# An antibody Fv against a KTSC domain, swap by swap

Our target is a KTSC domain-containing protein from Borreliaceae: METLTISNELSKISQVGYDSSVSELSVFFKDGRAYKYFKIEPRHFSVISKLIEDKRSVGKYLTENIFNKYDQEKL

Our starting binder is this antibody Fv: VH: QVQLVQSGAEVKKPGASVKVSCKASGYTFDDYFIHWVRQAPGQGLEWMGRINPKSGRTKYAPRLQDRVTMTRDTSTSTVYMELSSLRSEDTAVYYCARLESLEENYWGQGTTVTVSS VL: DVVMTQSPLSLPVTLGQPASISCKSSQSVDDGDGDISLNWFQQRPGQSPRRLIYWTSERDSGVPDRFSGSGSGTDFTLKISRVEAEDVGVYYCMQNVFATATFGQGTRLEIK

Predicted structure:
Amino acid sequence: METLTISNELSKISQVGYDSSVSELSVFFKDGRAYKYFKIEPRHFSVISKLIEDKRSVGKYLTENIFNKYDQEKL
Amino acid sequence: QVQLVQSGAEVKKPGASVKVSCKASGYTFDDYFIHWVRQAPGQGLEWMGRINPKSGRTKYAPRLQDRVTMTRDTSTSTVYMELSSLRSEDTAVYYCARLESLEENYWGQGTTVTVSS
Amino acid sequence: DVVMTQSPLSLPVTLGQPASISCKSSQSVDDGDGDISLNWFQQRPGQSPRRLIYWTSERDSGVPDRFSGSGSGTDFTLKISRVEAEDVGVYYCMQNVFATATFGQGTRLEIK
Repeated sequence: METLTISNELSKISQVGYDSSVSELSVFFKDGRAYKYFKIEPRHFSVISKLIEDKRSVGKYLTENIFNKYDQEKL
Repeated sequence: QVQLVQSGAEVKKPGASVKVSCKASGYTFDDYFIHWVRQAPGQGLEWMGRINPKSGRTKYAPRLQDRVTMTRDTSTSTVYMELSSLRSEDTAVYYCARLESLEENYWGQGTTVTVSS
Repeated sequence: DVVMTQSPLSLPVTLGQPASISCKSSQSVDDGDGDISLNWFQQRPGQSPRRLIYWTSERDSGVPDRFSGSGSGTDFTLKISRVEAEDVGVYYCMQNVFATATFGQGTRLEIK
């Protein structure tokens, strides 16, 4: 699983992980909550990686494209 | 144009079940969650749950999870909400809705369910 | 569970005057970047709800500019700069992070 760390101090998200072998995205919160999302195409992780690199909002992208679009499992 | 069209009003006795339908048109049915929200007379909006039409997976409000079932039929682009063991306090208008964070929101016209002896 | 608490619950207003509605959440509604996914809905008498504001301050398409939203953390406000007769109805705040919606109890706006 490849992981990306979010360094924005205002963000409640600490890490985003992607397992390309099963197409699953993981979102880890600073308060210890973690969620897994199913059937996530690799392009979403690529966009998230670029947003982190460009210091742009990951939370807004996740809400619009992941949280409200894909099935979730609490980890 | 996006439309959510619900089934007609229902009158039920306590202990019965009701199944309300919501037919979607004007968009790709599988791409958006459908939520159910009810409103008792003179009361506020209560979220009941939602369904992912692509997978059929659901999440329900904890207060209702033992009595509510949501299903869909992709061939007719229709979602269903069934509420069992009806009580008088389940008398409400039931809405289906496509609730999005940035995209447009759409609501059905509402279905009145009356539970009386 | 997040609880959304509105005040006031009843808001009589004179035509042409400003109105302000408060919404407080029991927990922060931030989605992890300091962005805030708080929505405001209007329900006119006999109609389905209509979204006015998303992401705390963004007006939805076709919503008049006399409506504005603001807030952060747990405290949010909907303002109407100049109330018109068509604004009569019930206003709800709502958060919907993780495709789970929680509504405030509503604020009834009436012309006095």

Binder residues carry H: or L: for the heavy or light chain, and residues without a prefix belong to the target. Numbering runs sequentially along each chain and follows no antibody scheme.

Let's begin with the site. A target loop running from Phe67 to Asp71 meets all three heavy-chain CDRs and CDR-L3. Just before it comes a helix that presents Lys60, Thr63 and Glu64 to CDR-H3 and CDR-L2. The strands contribute the aromatic rings of Phe29 and Tyr35, while CDR-L1 reaches a polar patch around Ser11, Lys12 and Ser57.

Every structure and outcome here is computed, and none is measured. We compare each mutant with the best design so far, which we call the reference.

## Around the Phe67 to Asp71 loop

We start in CDR-L3 with L:F98V + L:A99T. In the reference, L:Phe98 rests against Phe29, Tyr35 and Phe67, and the backbone of L:Ala99 hydrogen bonds to Asn68. Note that this pair greatly weakens predicted affinity for the target.

The mutant has no reliable docked structure, so we have to infer why. Valine may be too short to fill the aromatic patch, or the branched threonine may crowd the target loop. With both swaps made together, we cannot separate their effects.

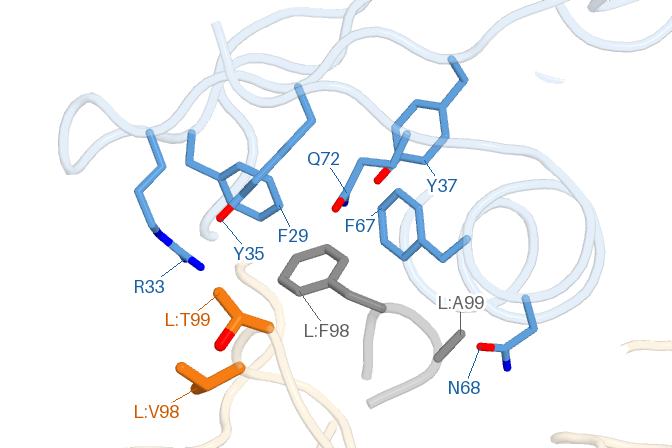
L:F98V + L:A99T laid onto the reference pose near Phe29, Tyr35, Phe67 and Asn68, with old side chains gray, new ones orange and target residues blue. The close-ups each come from a single predicted structure, whose polar contacts are dashed; only those that persist from model to model count as bonds in the text.

Now take H:F33I, in CDR-H1, where the phenylalanine lies against Asn68, Lys69 and Tyr70. This change badly hurts predicted binding, and the binder can no longer be placed with confidence. Isoleucine is hydrophobic too, so hydrophobicity alone seems insufficient. A broad, flat ring probably covers this stretch of loop in a way that a branched chain cannot.

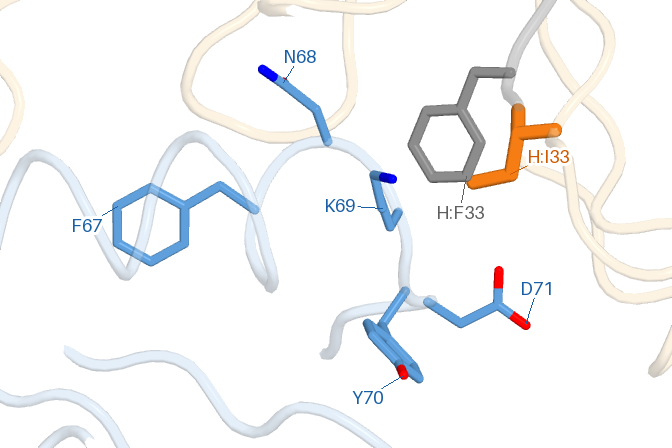
H:F33I beside the target loop from Phe67 to Asp71.

The next mutant, H:F33M + L:A99G, replaces that same ring along with the alanine whose backbone bonds to Asn68. With these swaps, the binder is predicted to hold the target less firmly. Again, no trustworthy pose emerges. Methionine gives up the flat face, and glycine may make CDR-L3 more flexible; either could contribute. The starting design remains our reference.

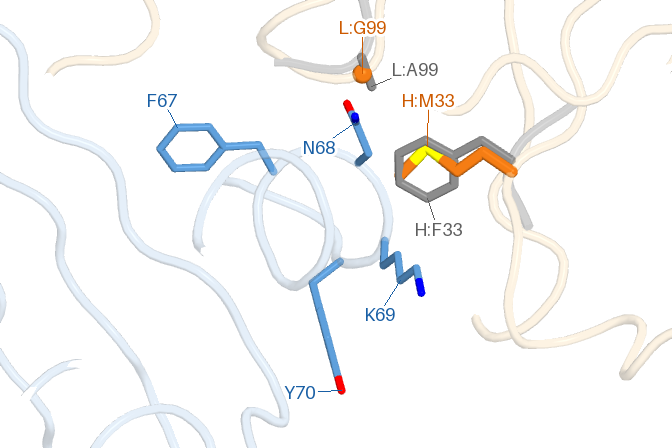
H:F33M + L:A99G with Phe67, Asn68, Lys69 and Tyr70.

Over in CDR-H2, H:K54D reverses the charge of a lysine that makes no lasting contact with the target. Provided this swap is present, the binder's hold is expected to tighten.

H:Asp54 forms a salt bridge with Lys39, so a likely explanation is that attraction replaces an unhelpful positive charge near a target lysine. Contacts also appear farther away: H:Ser101 packs against Thr63, L:Trp55 meets Glu64, and the L:Phe98 backbone bonds to Asn68. We carry H:K54D forward in the new reference.

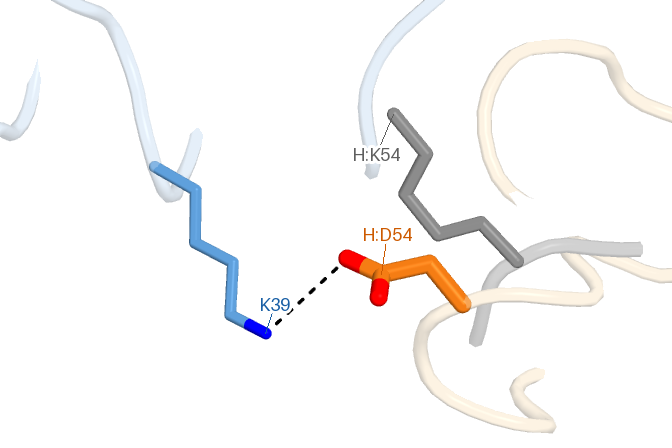
H:K54D and the target's Lys39.

Consider L:A99Y. In this reference, the alanine uses its backbone to hydrogen bond with Asn68 and with the backbone of Phe67. The mutant's computed affinity is sharply lowered, and its position on the target is uncertain. Where main chains approach this closely, there is probably little room for a tyrosine ring. We keep the alanine.

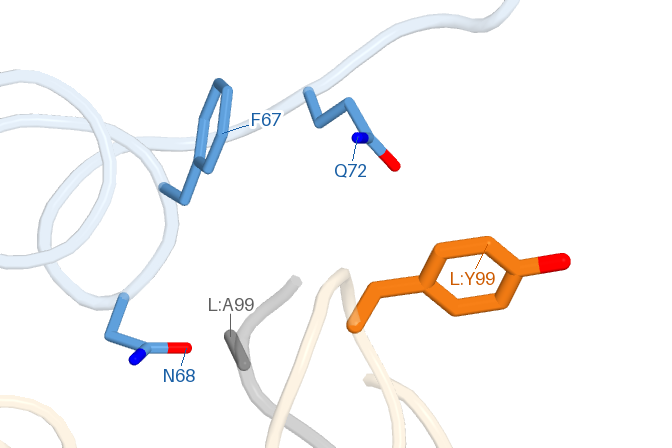
L:A99Y laid onto the reference pose, near Phe67, Asn68 and Gln72.

## The helix and its neighboring loops

In CDR-H3 we have H:S101V. The serine sits against Thr63 and hydrogen bonds both to that residue's backbone and to Asn68. This swap improves predicted affinity for the target.

Valine now packs against Glu64 and Asn68. Nearby, L:Ala99 gains packing with Asn68, while L:Phe98 loses its backbone bond to it. Why might giving up hydrogen bonds pay? A hydroxyl must shed water to make them, so a compact nonpolar group that fits well may offer more. H:S101V joins the reference.

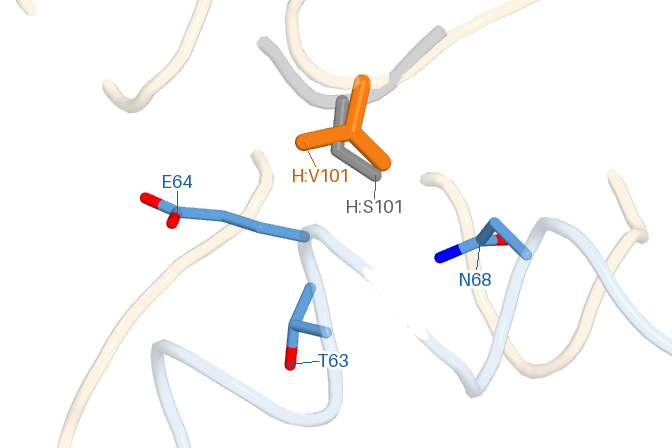
H:S101V among Thr63, Glu64 and Asn68.

Moving to CDR-L1, L:G32Q adds a side chain to a glycine whose backbone pairs with that of Lys12. The change hurts modelled binding severely and leaves no dependable pose. Glycine can take backbone angles that other residues resist, and it fits very tight spaces. Either property could matter here, and the glycine stays.

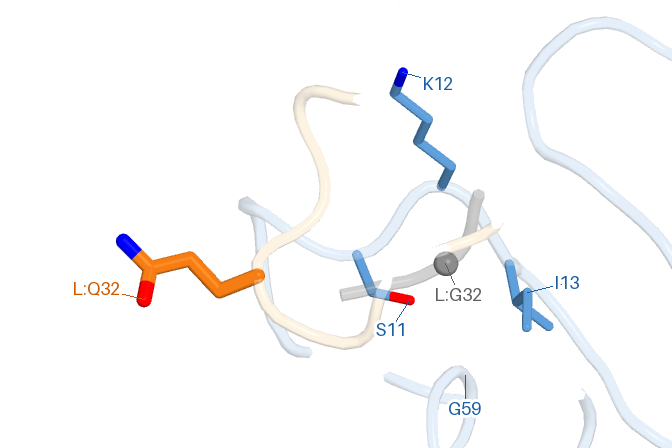
L:G32Q laid onto the reference pose, near Ser11, Lys12, Ile13 and Gly59.

L:V97I lengthens a CDR-L3 valine that only grazes Asn68. With this swap, the binder is predicted to hold the target about as firmly as before. Isoleucine brushes Thr63 and Asn68 without settling against either, which suggests that the extra carbon buries little surface. The reference keeps its valine.

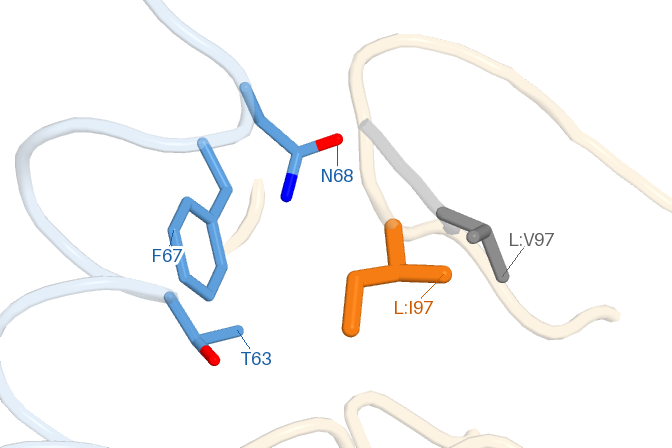
L:V97I with Thr63, Phe67 and Asn68.

Back in CDR-H3, H:V101H replaces the valine lying against Glu64 and Asn68. Once histidine is present, the binder's hold is expected to loosen.

H:His101 packs against Thr63 and hydrogen bonds to Asn68, and L:Asp33 picks up contact with Gly59. Notice that serine and histidine both bond to Asn68, yet both fare worse than valine. Compact nonpolar packing appears to be worth more here than that bond, so we retain H:Val101.

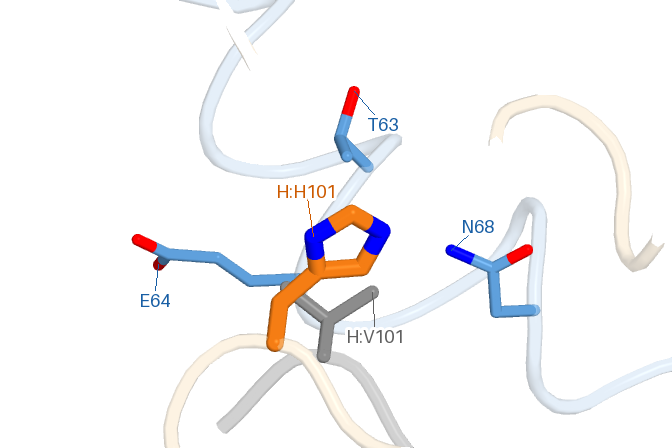
H:V101H among Thr63, Glu64 and Asn68.

## Where CDR-H1 faces Lys69

Here is H:F33M on its own, replacing a ring that now contacts Lys69 and Tyr70. Relative to the reference, predicted affinity is greatly lowered, and no convincing complex is found. Isoleucine and methionine have each fared poorly alone, strengthening the case for a ring. The earlier methionine mutant fell less steeply, but it had a different reference, so we cannot conclude that L:A99G cushioned it.

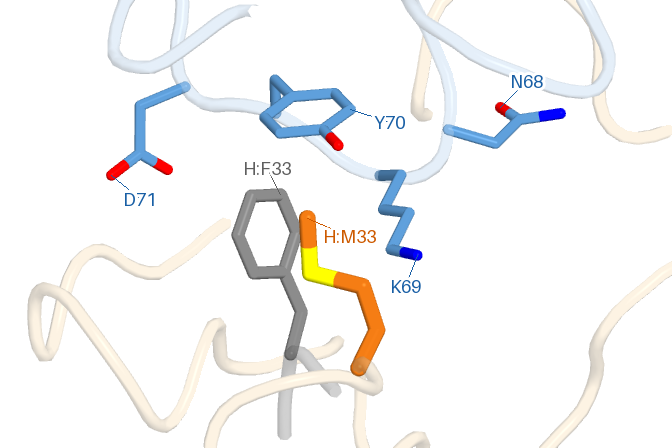
H:F33M beside Asn68, Lys69, Tyr70 and Asp71.

Next door, H:Y32L replaces a tyrosine that makes only glancing contact with Lys69. This swap strongly weakens computed affinity. The binder shifts on the target, leaving the leucine faintly touching Ser57 and Lys60. Such a rearrangement suggests that the tyrosine may help support the binding loops.

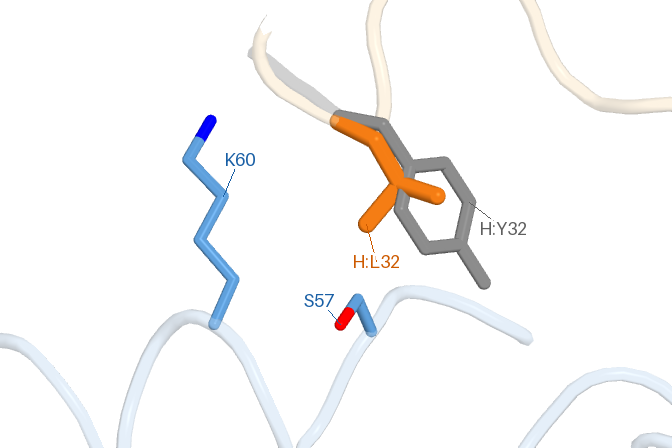
H:Y32L near Ser57 and Lys60, with the old binder laid onto the new pose.

What about H:Y32M, at the same tyrosine skimming Lys69? This change also hurts predicted binding badly. Methionine finds no stable partner on the target, and L:Ala99 loses its packing with Asn68. Those small contact changes do not explain so large a drop, although a structural role for tyrosine would fit both mutants. H:Tyr32 and H:Phe33 both stay.

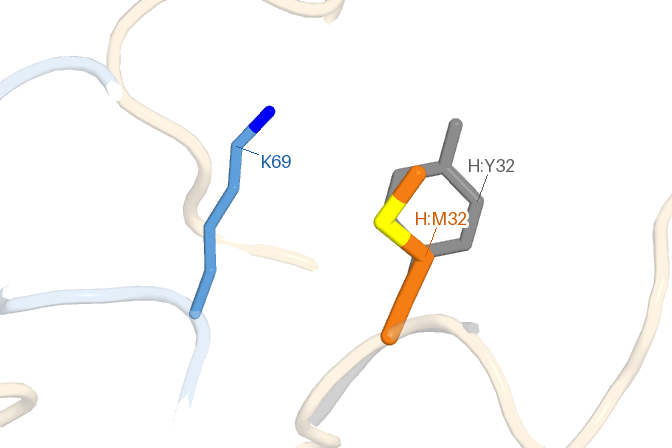
H:Y32M and the target's Lys69.

## From CDR-H2 across to the light chain

H:D54E + L:N96Q lengthens two side chains by a carbon each. The aspartate forms the salt bridge to Lys39, and the asparagine just reaches Asn68. With this pair, the modelled binder holds the target far less firmly.

H:Glu54 keeps the bridge and packs against Lys39, but also comes close to the negatively charged Asp71. L:Gln96 packs against Asn68. Repulsion is a plausible cause, though the cost of burying glutamine's amide could contribute as well. Neither swap is kept.

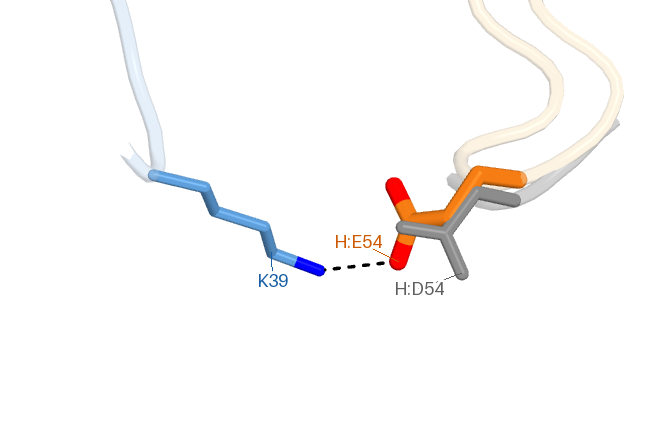
The H:D54E swap of this pair, with Lys39.

Now for H:R57K + L:F98E. The arginine lies against Phe38 and Asp71, while the phenylalanine contacts Tyr35, Phe67 and Gln72. When both swaps are present, the hold is expected to loosen drastically. We have no credible pose to inspect. Putting a carboxylate into an aromatic patch is probably costly, and lysine lacks arginine's flat guanidinium group, but we cannot apportion the loss. The reference stands.

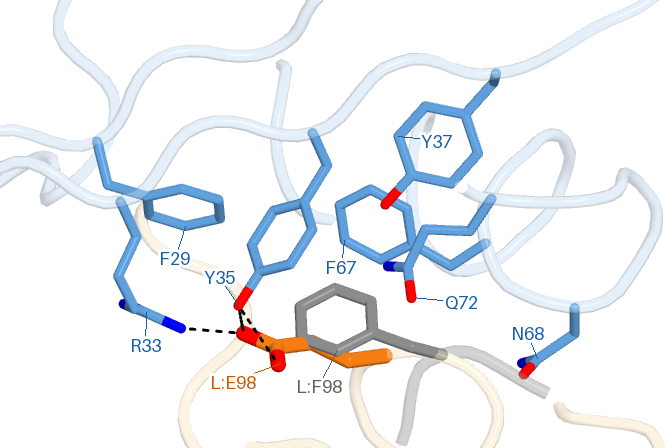
The L:F98E swap of this pair, near Phe29, Tyr35, Phe67 and Gln72.

Consider L:D33H. This CDR-L1 aspartate rests on Ser57 and hydrogen bonds to Ser11, Ser57 and the backbone of Val58 and Gly59. Relative to the reference, predicted affinity falls steeply, and the docking becomes unreliable. A small carboxylate is well suited to accepting bonds from hydroxyls and from backbone amides at the start of a helix. Histidine probably cannot reproduce that arrangement, and we keep the aspartate.

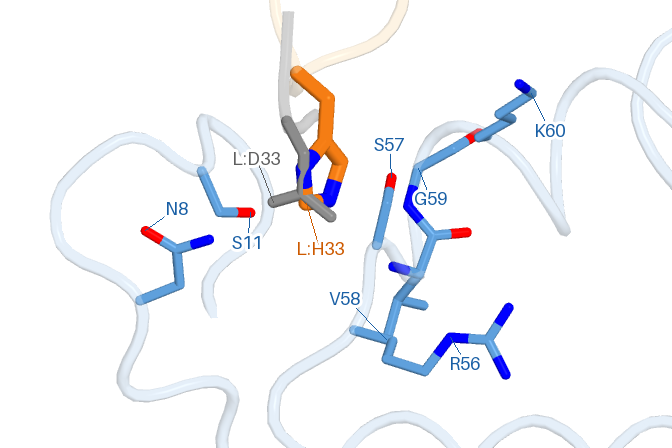
L:D33H with Ser11, Ser57, Val58 and Gly59.

## Glu64, Asn68 and the rim of the site

In H:L102K + L:N96L, the outgoing leucine lies against Glu64, and the outgoing asparagine lightly touches Asn68. Together these swaps improve predicted affinity.

H:Lys102 still packs against Glu64, and L:Leu96 settles onto Asn68. H:Val101 also gains contact with Thr63, and the L:Phe98 backbone bond to Asn68 returns. Lysine's charge may complement Glu64, although no salt bridge appears. Leucine may supply packing without burying a polar group, as glutamine might have done. Neither swap is tested alone, so both enter the reference and the credit belongs to the pair.

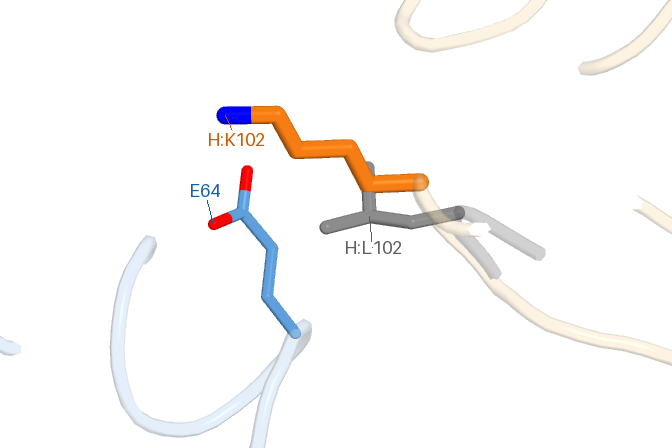
The H:L102K swap of this pair, with Glu64.

H:D30T removes a charge from CDR-H1, at an aspartate with no persistent target contact. The change is essentially neutral for predicted binding. Threonine finds no steady partner either, presumably because this position lies outside the contact surface. The reference is unchanged.

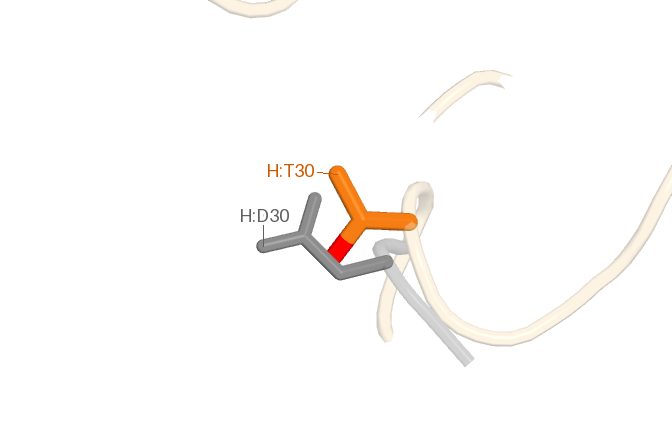
H:D30T, with no target residue close enough to be drawn.

## What this target wants

The best design overall carries H:K54D + H:S101V + H:L102K + L:N96L. It is predicted to bind far better than the start, and its interface is modelled with confidence.

Here is its sequence: VH: QVQLVQSGAEVKKPGASVKVSCKASGYTFDDYFIHWVRQAPGQGLEWMGRINPDSGRTKYAPRLQDRVTMTRDTSTSTVYMELSSLRSEDTAVYYCARLEVKEENYWGQGTTVTVSS VL: DVVMTQSPLSLPVTLGQPASISCKSSQSVDDGDGDISLNWFQQRPGQSPRRLIYWTSERDSGVPDRFSGSGSGTDFTLKISRVEAEDVGVYYCMQLVFATATFGQGTRLEIK

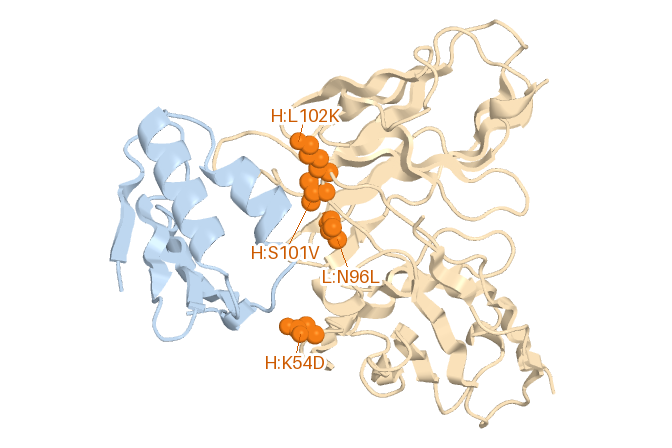
The whole final complex, with the target pale blue, the binder pale orange and the side chains that differ from the start as orange spheres.

So what do the predictions favor? They favor aromatic rings around the central loop: H:Phe33 against Asn68, Lys69 and Tyr70, and L:Phe98 against Tyr35 and Phe67, though the latter is only ever replaced in paired swaps. Between the helix and Asn68, they prefer the compact, nonpolar H:Val101. They also favor H:Lys102 on Glu64 in combination with L:Leu96 on Asn68.

Around that packing, they favor well-placed acids, with H:Asp54 facing Lys39 and L:Asp33 meeting Ser57 and the start of the helix. H:Glu100 and H:Glu103 form salt bridges to Lys69, H:Asn52 and H:Ser55 bond to Asp71, and L:Trp55 covers the helix, although no mutant tests those positions.

The predictions argue against bulk at L:Gly32 and L:Ala99, where the backbone makes the bonds, and against trading the rings of H:Tyr32 or H:Phe33 for aliphatic chains. More tentatively, they discourage a charge in the aromatic patch or a longer acid that approaches Asp71. For this target, they favor side chains whose shape and charge suit the spot, even when that means giving up a hydrogen bond.